Nanobody variants against thymidylate kinase

The target is thymidylate kinase, and the binder is a nanobody of 125 residues, each chain numbered sequentially from its first residue.

Target sequence: MASRRGALIVLEGVDRAGKTTQGLKLVTALCASGHRAELLRFPERSTEIGKLLNSYLEKKTELEDHSVHLLFSANRWEQVPLIKAKLNQGVTLVLDRYAFSGVAFTGAKENFSLDWCKQPDVGLPKPDLILFLQLQLLDAAARGEFGLERYETGTFQKQVLLCFQQLMEEKNLNWKVVDASKSIEEVHKEIRAHSEDAIRNAAQRPLGELWK

Starting nanobody sequence: EVQLVESGGGLVQPGGSLRLSCAASGVTFSNADMGWFRQAPGKGREFVATHENLWLGSRTNYADSVKGRFTISRDNAGNSVYLQMNSLRAEDTAVYYCLFDFEDYLRAGASLLYWGQGTQVTVSS

Predicted complex (target, then binder):
């Protein structure tokens, strides 16, 4: 009897969508219901690459935009052996951000194509589920819909959202959009339902490779 | 270096009150989601309350077990978060951890989450 692998579940979202609260609640609930589940965060700040990224994020050092994009990707790659080992042991992993954040946030900058931004992450472990936490009023306001002018977002955040929307057009990835403006318990219930489904489905198929 | 300093824990009788405080130092950013989790003996860490800084204002969230008894608040000037705990029960006994999730430099799609060291709350006669 072959061992069932855990699911690779990714939480994505724009800033201020409550992603941290939901990630922590999800892992707690999965463990309470008998699953083996762990939360990983990107960037992983404890490695040598992670320490450099942490200095950049805390504004103690400056990094050129292509360089920082590649270092974030390298930080993901250095965790691949751990991710694969945990999944093979039947541990479900909930990732707080992943390749999609890396691509969306660089792709929102001037003079970066989405295709170039994706290339360093091609071949990473493919998520079984990608949960995108969205504030629907902000999404509608970013698209300029009539009557929503008071919900204006910053120009950069609009570009990040557009990049995520383009990434979500890839139908061979299991994206689920969750309205994060609902109550914390309503959002959690929806996220948990999708996650339980992903765990069941992951046991029936091998781990894929991202963007191949 | 970012550091979170918690205070206000202690021993209290059932029905009593405590106010927990947590202040962030070493911070170069101004926006954060803030919250409290707790860990009872022999149990995992559980959600208690969060104060989220959303685009359309703020939102407070509470675990069902503490609604109506606990109130989370924040001090914008001091990067501090508070948890007012009223009508305390024996099951509220736990180590309480504050957390800060800073989002001020998300140009690289990164979360900067920090945890406090924890403060003990014991509810017992």
């Amino acid at each position: 009897m072959a061992s069932r692998r855990g699911a690779l579940i990714v939480l994505e979202g724009v800033d201020r969508a409550g992603k941290t609260t939901q990630g922590l609640k999800l892992v707690t609930a999965l463990c309470a219901s008998g699953h083996r589940a762990e939360l990983l965060r990107f960037p992983e700040r404890s490695t040598e690459i992670g320490k450099l990224l942490n200095s950049y994020l805390e504004k103690k050092t400056e990094l050129e935009d292509h360089s920082v994009h590649l270092l974030f990707s390298a930080n993901r790659w250095e965790q691949v052996p751990l991710i694969k080992a945990k999944l093979n042991q039947g541990v479900t992993l909930v990732l707080d951000r992943y390749a999609f954040s890396g691509v969306a946030f660089t792709g929102a900058k001037e003079n970066f194509s989405l295709d170039w931004c994706k290339q360093p992450d091609v071949g990473l472990p493919k998520p079984d589920l990608i949960l995108f936490l969205q504030l629907q009023l902000l999404d509608a306001a970013a698209r300029g819909e009539f009557g929503l002018e008071r919900y204006e977002t910053g120009t950069f955040q609009k570009q990040v959202l557009l990049c995520f929307q383009q990434l979500m057009e890839e139908k061979n990835l299991n994206w689920k959009v969750v309205d994060a403006s609902k109550s914390i318990e309503e959002v959690h219930k929806e996220i948990r339902a999708h996650s339980e489904d992903a765990i069941r489905n992951a046991a029936q198929r091998p781990l894929g490779e991202l963007w191949k | 270096e970012v550091q979170l300093v918690e205070s206000g824990g202690g021993l209290v009788q059932p029905g009593g009150s405590l106010r927990l405080s947590c202040a962030a130092s070493g911070v170069t950013f101004s926006n954060a989601d803030m919250g409290w989790f707790r860990q009872a003996p022999g149990k995992g860490r559980e959600f208690v309350a969060t104060h989220e800084n959303l685009w359309l204002g703020s939102r407070t969230n509470y675990a069902d077990s503490v609604k109506g008894r606990f109130t989370i608040s924040r001090d914008n000037a001091g990067n501090s978060v508070y948890l007012q705990m009223n009508s305390l029960r024996a099951e509220d006994t736990a180590v309480y951890y504050c957390l800060f999730d800073f989002e001020d430099y998300l140009r690289a799609g990164a979360s900067l989450l920090y945890w406090g060291q924890g403060t003990q709350v014991t509810v017992s006669s």

Every structure and every binding outcome described here was computed, and none was measured.

1. Variant Y105F: predicted affinity at parity with the template, meaning the best design so far. Y105 sits in the binder's CDR3 and had no steady contact with the target. As phenylalanine it packed against the target's D15 and Q157, while the binder's R107 newly packed on the target's L57. These contacts probably added little because a bare ring gains only modestly beside polar side chains. The starting design stayed the template.

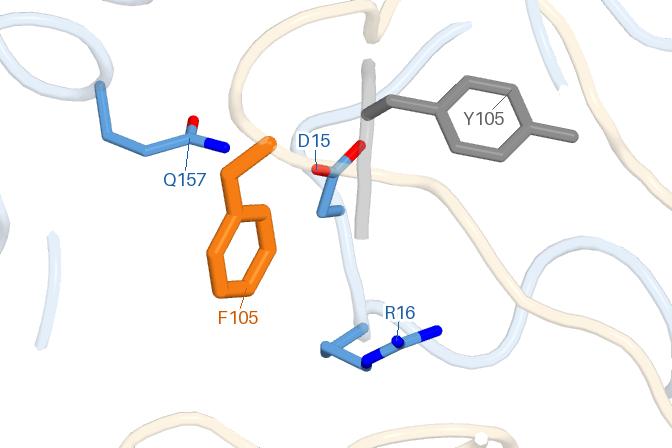
Close-up of Y105F, with the old side chain in gray, the new one in orange and target residues D15, R16 and Q157 in blue; the old binder is laid onto the new pose. Throughout, dashed lines are the polar contacts of just the one model drawn; the text goes by what most predictions agree on, which may be fewer bonds.

2. Carrying L99A, the binder was predicted to attach far less firmly, and the substitution was dropped. L99 lies at the start of CDR3 and made only slight contact with the target's L24. With alanine, the modelling gave no trustworthy complex, so there are no new contacts to read. Alanine removes most of the hydrophobic side chain, but so slight a contact does not by itself explain so large a loss.

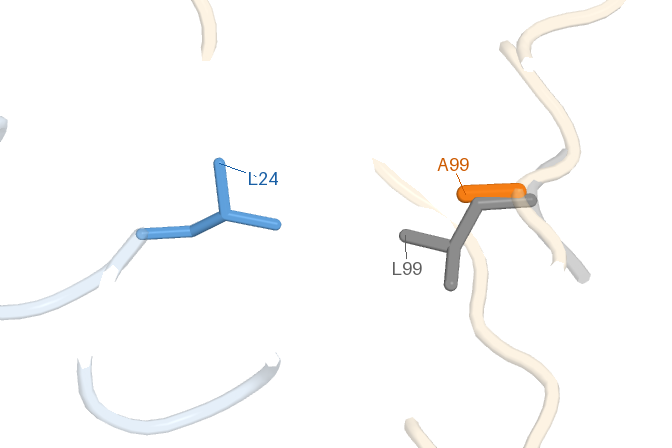
Close-up of L99A near target residue L24, with the variant laid onto the earlier design's pose.

3. R59W was expected to come out far behind the template, which stayed unchanged. R59 is in the binder's CDR2, where its side chain hydrogen-bonded to the backbone of the target's A180, S181 and K182. The tryptophan variant had no reliable modelled pose. A likely reason is that tryptophan, large and mostly hydrophobic, cannot replace arginine's several polar contacts with a backbone stretch.

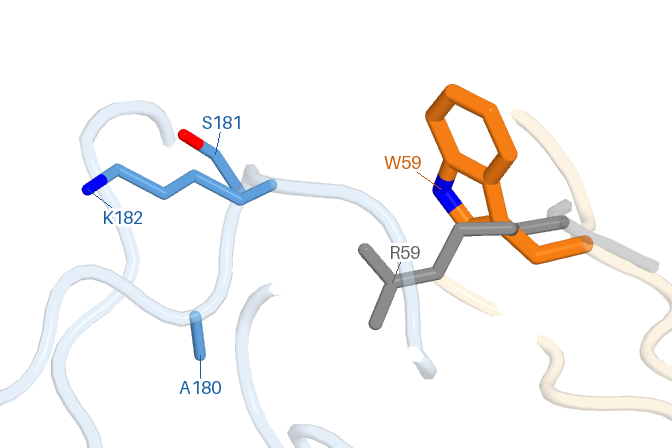
Close-up of R59W beside target residues A180, S181 and K182.

4. R59Y likely made the nanobody a far looser binder than the template, by the same predictions, and was not kept. It replaced the same CDR2 arginine, with the same hydrogen bonds to the backbone of A180, S181 and K182 at stake. Tyrosine does carry a polar hydroxyl, yet again no dependable complex emerged. One polar group on a ring is probably a poor substitute for arginine's long, charged side chain.

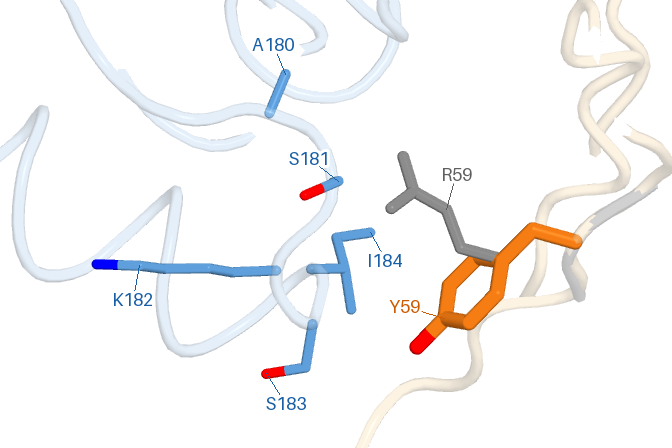
Close-up of R59Y near target residues A180, S181, K182, S183 and I184, with the variant laid onto the earlier design's pose.

5. The binder was changed by T50K, and the predicted consequence for binding was severe impairment, so threonine stayed. T50, also in CDR2, packed against the target's T21. The lysine variant could not be placed with confidence. Lysine is longer and carries a positive charge, which probably suits this close packing against a small side chain badly.

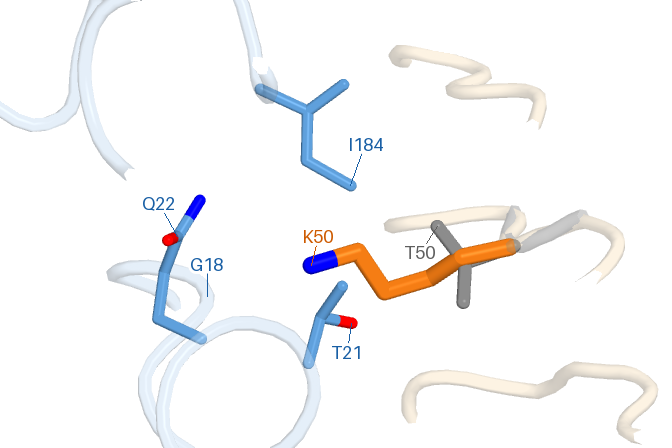
Close-up of T50K near target residues G18, T21, Q22 and I184, with the variant laid onto the earlier design's pose.

6. Variant R107P/Y114G: a large predicted loss of affinity, with neither substitution carried forward. Both positions are in CDR3. R107 only grazed the target's K109, while Y114 hydrogen-bonded to the target's E58. No credible pose came back for the pair. Glycine has no side chain with which to keep the bond to E58, which may have contributed, but the two substitutions were made together and the loss cannot be divided between them.

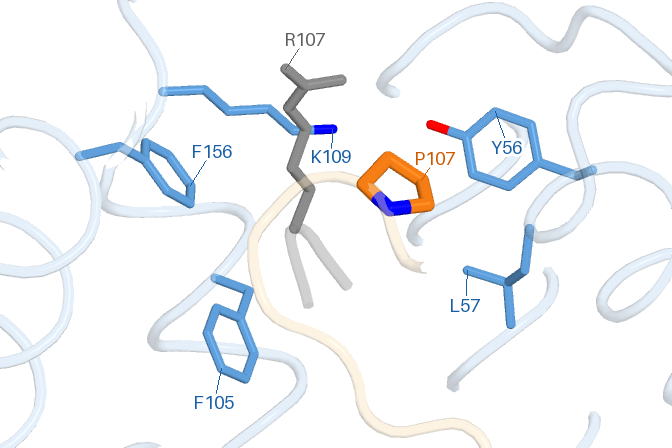
Close-up of R107P, from the variant R107P/Y114G, near target residues Y56, L57, F105, K109 and F156.

7. Carrying T28I, the binder was predicted to hold the target far less firmly, and the template kept its threonine. The binder's T28 is in CDR1 and had no steady contact with the target. The isoleucine variant produced no pose worth interpreting. Isoleucine swaps a polar side chain for a hydrophobic one, but the contacts do not explain why that should cost so much here.

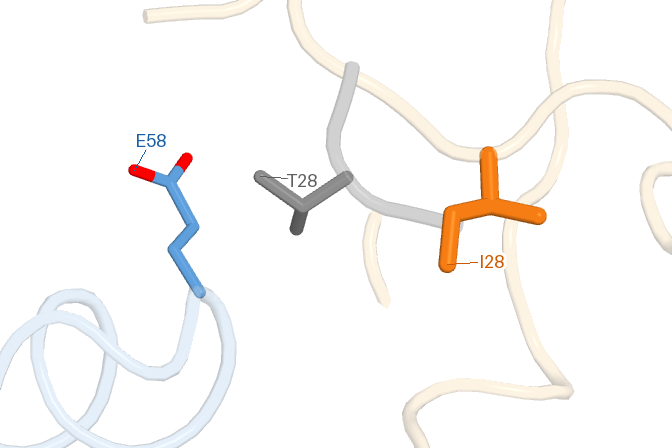
Close-up of T28I near target residue E58, with the variant laid onto the earlier design's pose.

8. L113A was expected to come out behind the template, a plain loss rather than a drastic one, and was set aside. L113, late in CDR3, packed on the target's T20 and R41, and its backbone hydrogen-bonded to the target's R45. With alanine the complex was not modelled reliably. The smaller side chain probably offers too little surface to pack against T20 and R41.

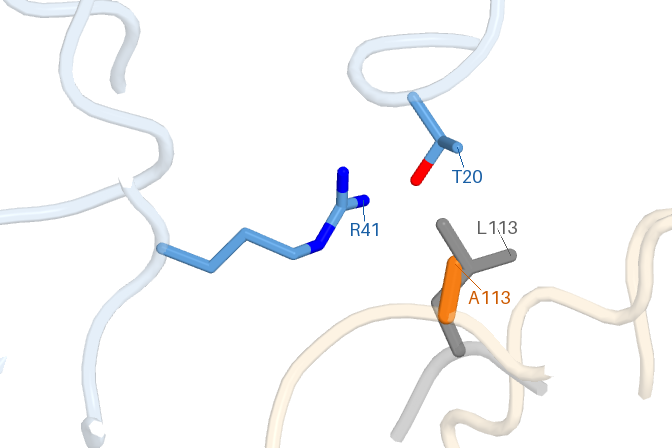
Close-up of L113A near target residues T20 and R41, with the variant laid onto the earlier design's pose.

9. A110S likely made the nanobody a far looser binder than the template, according to the predictions, so alanine remained. A110 sits in CDR3 and packed against the target's P43 and L57. Serine is nearly as small, yet its variant gave no convincing complex. The probable difficulty is polarity: a hydroxyl placed against a hydrophobic patch.

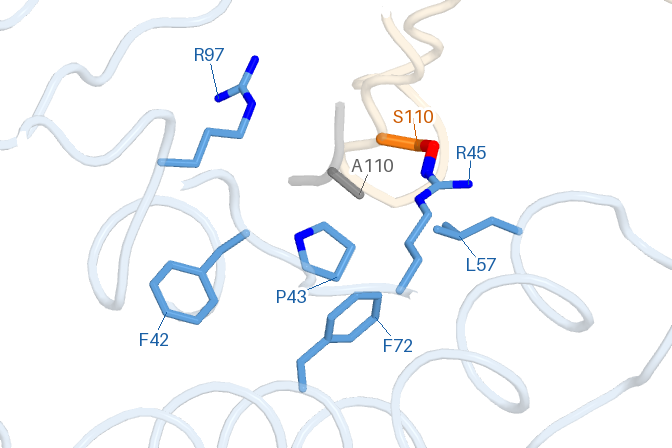
Close-up of A110S near target residues F42, P43, R45, L57, F72 and R97.

10. The binder was changed by E103N, and the predictions showed no net effect on binding; the template was left as it was. E103, in CDR3, packed on the target's D15 despite their like charges, and its side chain hydrogen-bonded to the backbone of R16. Asparagine kept only the packing on D15. Relief from the like charge may have offset the lost hydrogen bond.

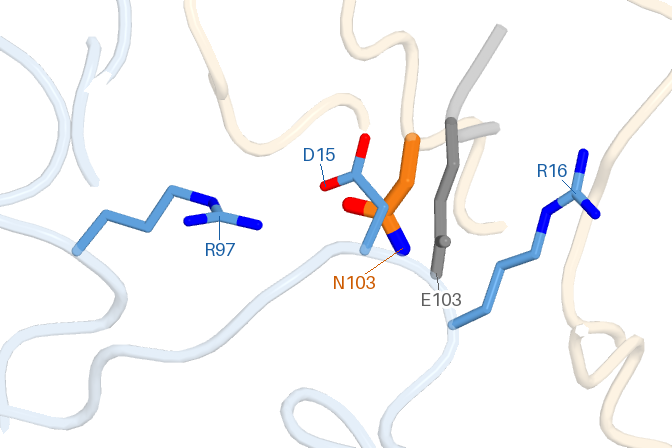
Close-up of E103N near target residues D15, R16 and R97.

11. Variant W55Y: a predicted gain in affinity, and the new template. In CDR2, W55 had hydrogen-bonded through its side chain to the backbone of the target's D15 and packed on R16, L138 and Q157. Tyrosine kept only the packing on Q157. Elsewhere, the binder's D33 formed a salt bridge with R16, L99 packed on T20, and the backbone of R107 hydrogen-bonded to Y56. The gain may therefore come from these neighbors, D33's pairing of opposite charges above all, rather than from tyrosine's own contacts.

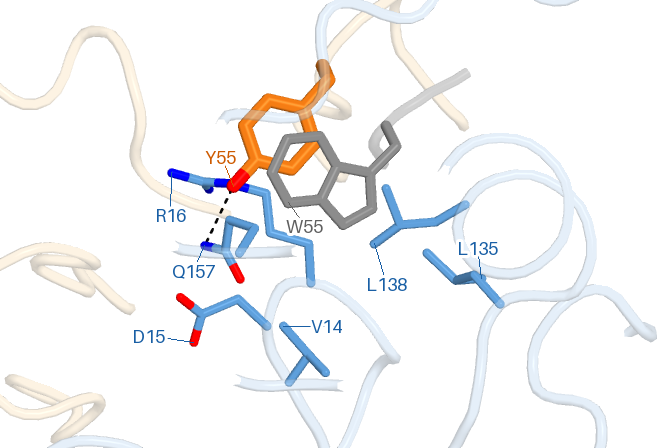
Close-up of W55Y near target residues V14, D15, R16, L135, L138 and Q157.

12. Carrying L99W on top of W55Y, the binder was predicted to attach more firmly, and L99W joined the template. In this template L99 already packed on the target's T20, and tryptophan did the same. Two contacts disappeared elsewhere: L106 no longer packed on F156, and the backbone of R107 lost its hydrogen bond to Y56. Tryptophan's larger hydrophobic surface may explain the gain, though the contact list shows no new partner.

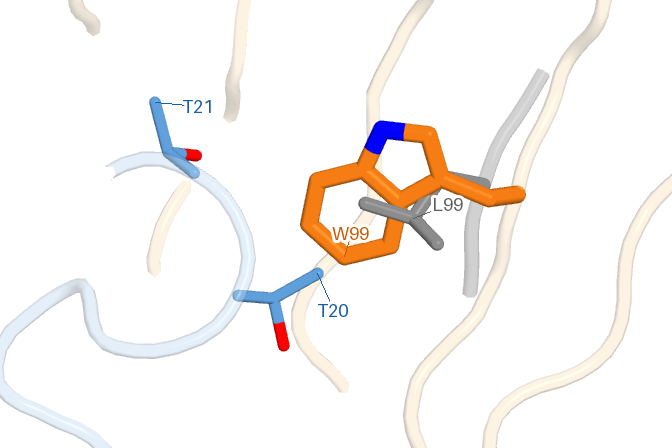
Close-up of L99W near target residues T20 and T21.

13. N53S was expected to come out level with the template, which did not change. N53 is in CDR2 and only brushed the target's R16; serine touched R16 and R150 just as lightly. The backbone hydrogen bond from the binder's N31 to R16 was lost, as was the packing of Y55 on Y151. Both side chains are small and polar with little hold on the target, which probably accounts for the small effect.

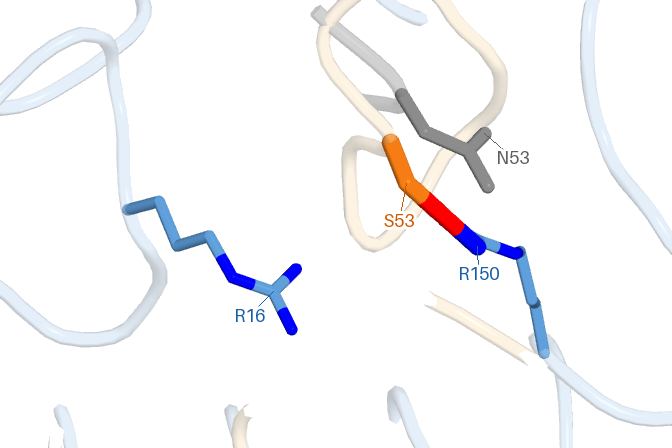
Close-up of N53S near target residues R16 and R150.

14. Y105P/L113D likely made the nanobody a tighter binder than the template, in the computed ranking, and both substitutions were carried forward. Y105 had packed on the target's V14, D15, R16 and F105 and hydrogen-bonded to the backbone of R16; proline packed only on Q157. D113 gave up leucine's packing on T20 but kept that on R41 and the backbone hydrogen bond to R45, and it added salt bridges to both arginines. Elsewhere, F29 packed on K59 and L106 on T153 and F156, while F47 lost K25 and D101 lost its hydrogen bond to T20. An acid facing two arginines is a plausible source of the gain, but no variant separated the two substitutions.

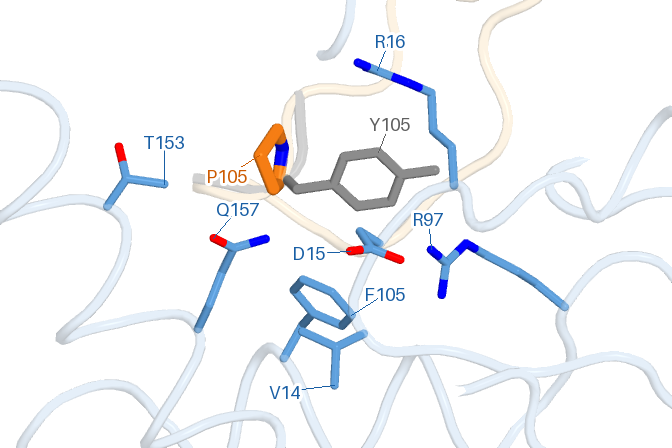
Close-up of Y105P, from the variant Y105P/L113D, near target residues V14, D15, R16, R97, F105, T153 and Q157.

15. The binder was changed by E103Q, and the predicted result was impaired binding, so glutamate stayed. In this template E103 formed a salt bridge with the target's R97, packed on R16 and hydrogen-bonded to R16 through its backbone. Glutamine still packed on R16 and hydrogen-bonded to R97, but without a charge. That missing charge is the likeliest cost, although several neighboring contacts also shifted.

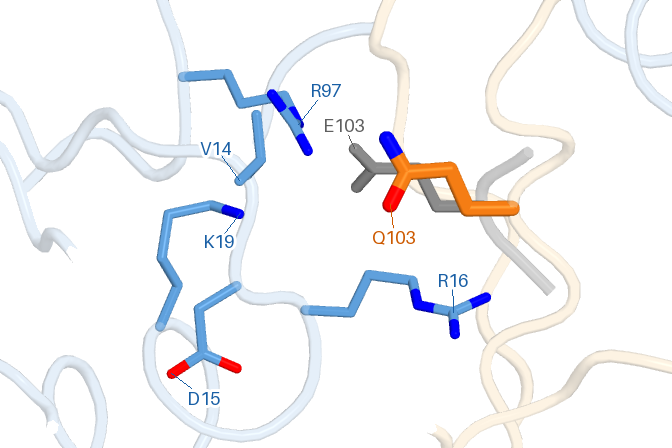
Close-up of E103Q near target residues V14, D15, R16, K19 and R97.

16. Variant E103W: a predicted loss of affinity, with the template unchanged. Tryptophan kept the packing on the target's R16 but lost both the salt bridge with R97 and the backbone hydrogen bond to R16. The binder's D33 also stopped packing on R16, and P105 on Q157. A bulky neutral ring probably cannot make up for a negative charge beside R97.

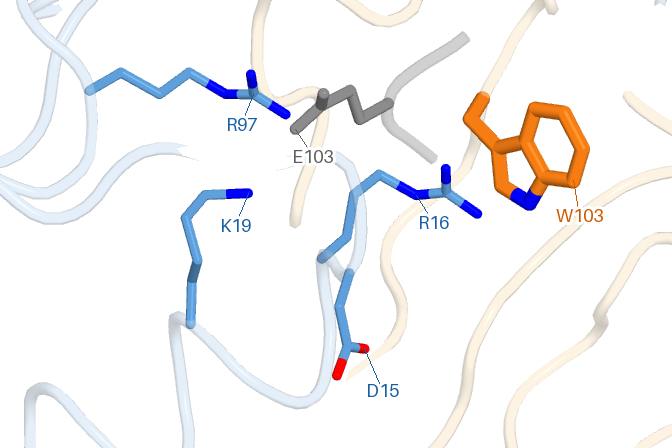
Close-up of E103W near target residues D15, R16, K19 and R97.

17. Carrying G57P, the binder was predicted to attach with equal firmness, and glycine was retained. G57 is in CDR2, and neither it nor proline made steady contact with the target. Nearby, the binder's L54 packed on D15 and R150, and Y55 gained a hydrogen bond to D15. The contacts do not show why these additions brought no predicted benefit.

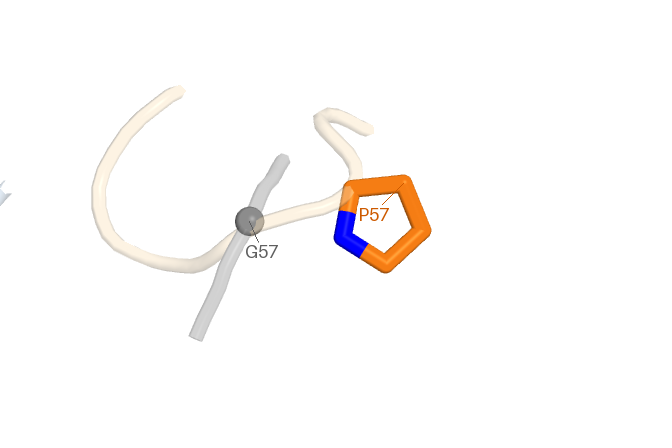
Close-up of G57P, with no target residue close enough to be drawn.

The best design overall was the template set in trial 14, which carries W55Y, L99W, Y105P and L113D. It was predicted to bind far better than the starting nanobody.

Final nanobody sequence: EVQLVESGGGLVQPGGSLRLSCAASGVTFSNADMGWFRQAPGKGREFVATHENLYLGSRTNYADSVKGRFTISRDNAGNSVYLQMNSLRAEDTAVYYCWFDFEDPLRAGASLDYWGQGTQVTVSS

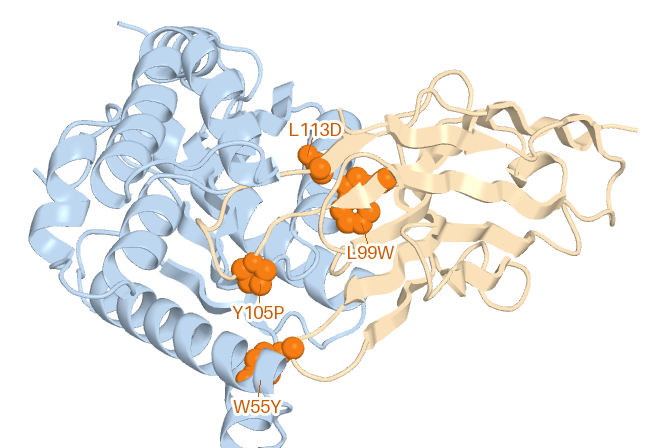
The whole final complex, with the target in pale blue, the binder in pale orange and the side chains that differ from the start as orange spheres.

What this target wants from a binder, as far as the predictions go, is acids near its arginines. E103 is favored once it pairs with R97; in the starting design, where that pairing was absent, asparagine did as well. D33 pairs with R16. Aspartate at 113 pairs with R41 and R45 and looks promising, though it was tested only alongside Y105P, and alanine there was unfavorable.

CDR2 calls for arginine at 59, to reach the backbone around A180, and a small side chain at 50, against T21. Tyrosine was favored over tryptophan at 55, where in the final model it packs on L137, R150, T153 and G154. Position 99 favors a large hydrophobic side chain, tryptophan best of those tried, and position 110 a small nonpolar one against P43, L57 and F72.

The predictions advise against aromatic rings at 59, lysine at 50, serine at 110, alanine at 99 and isoleucine at 28, the last for reasons the contacts leave open. They also speak against R107P and Y114G as a pair; in the final model R107 forms a salt bridge with E62, and Y114 hydrogen-bonds to R45, N54 and E58. Positions 53 and 57 tolerated the single changes tried, so they seem to matter less.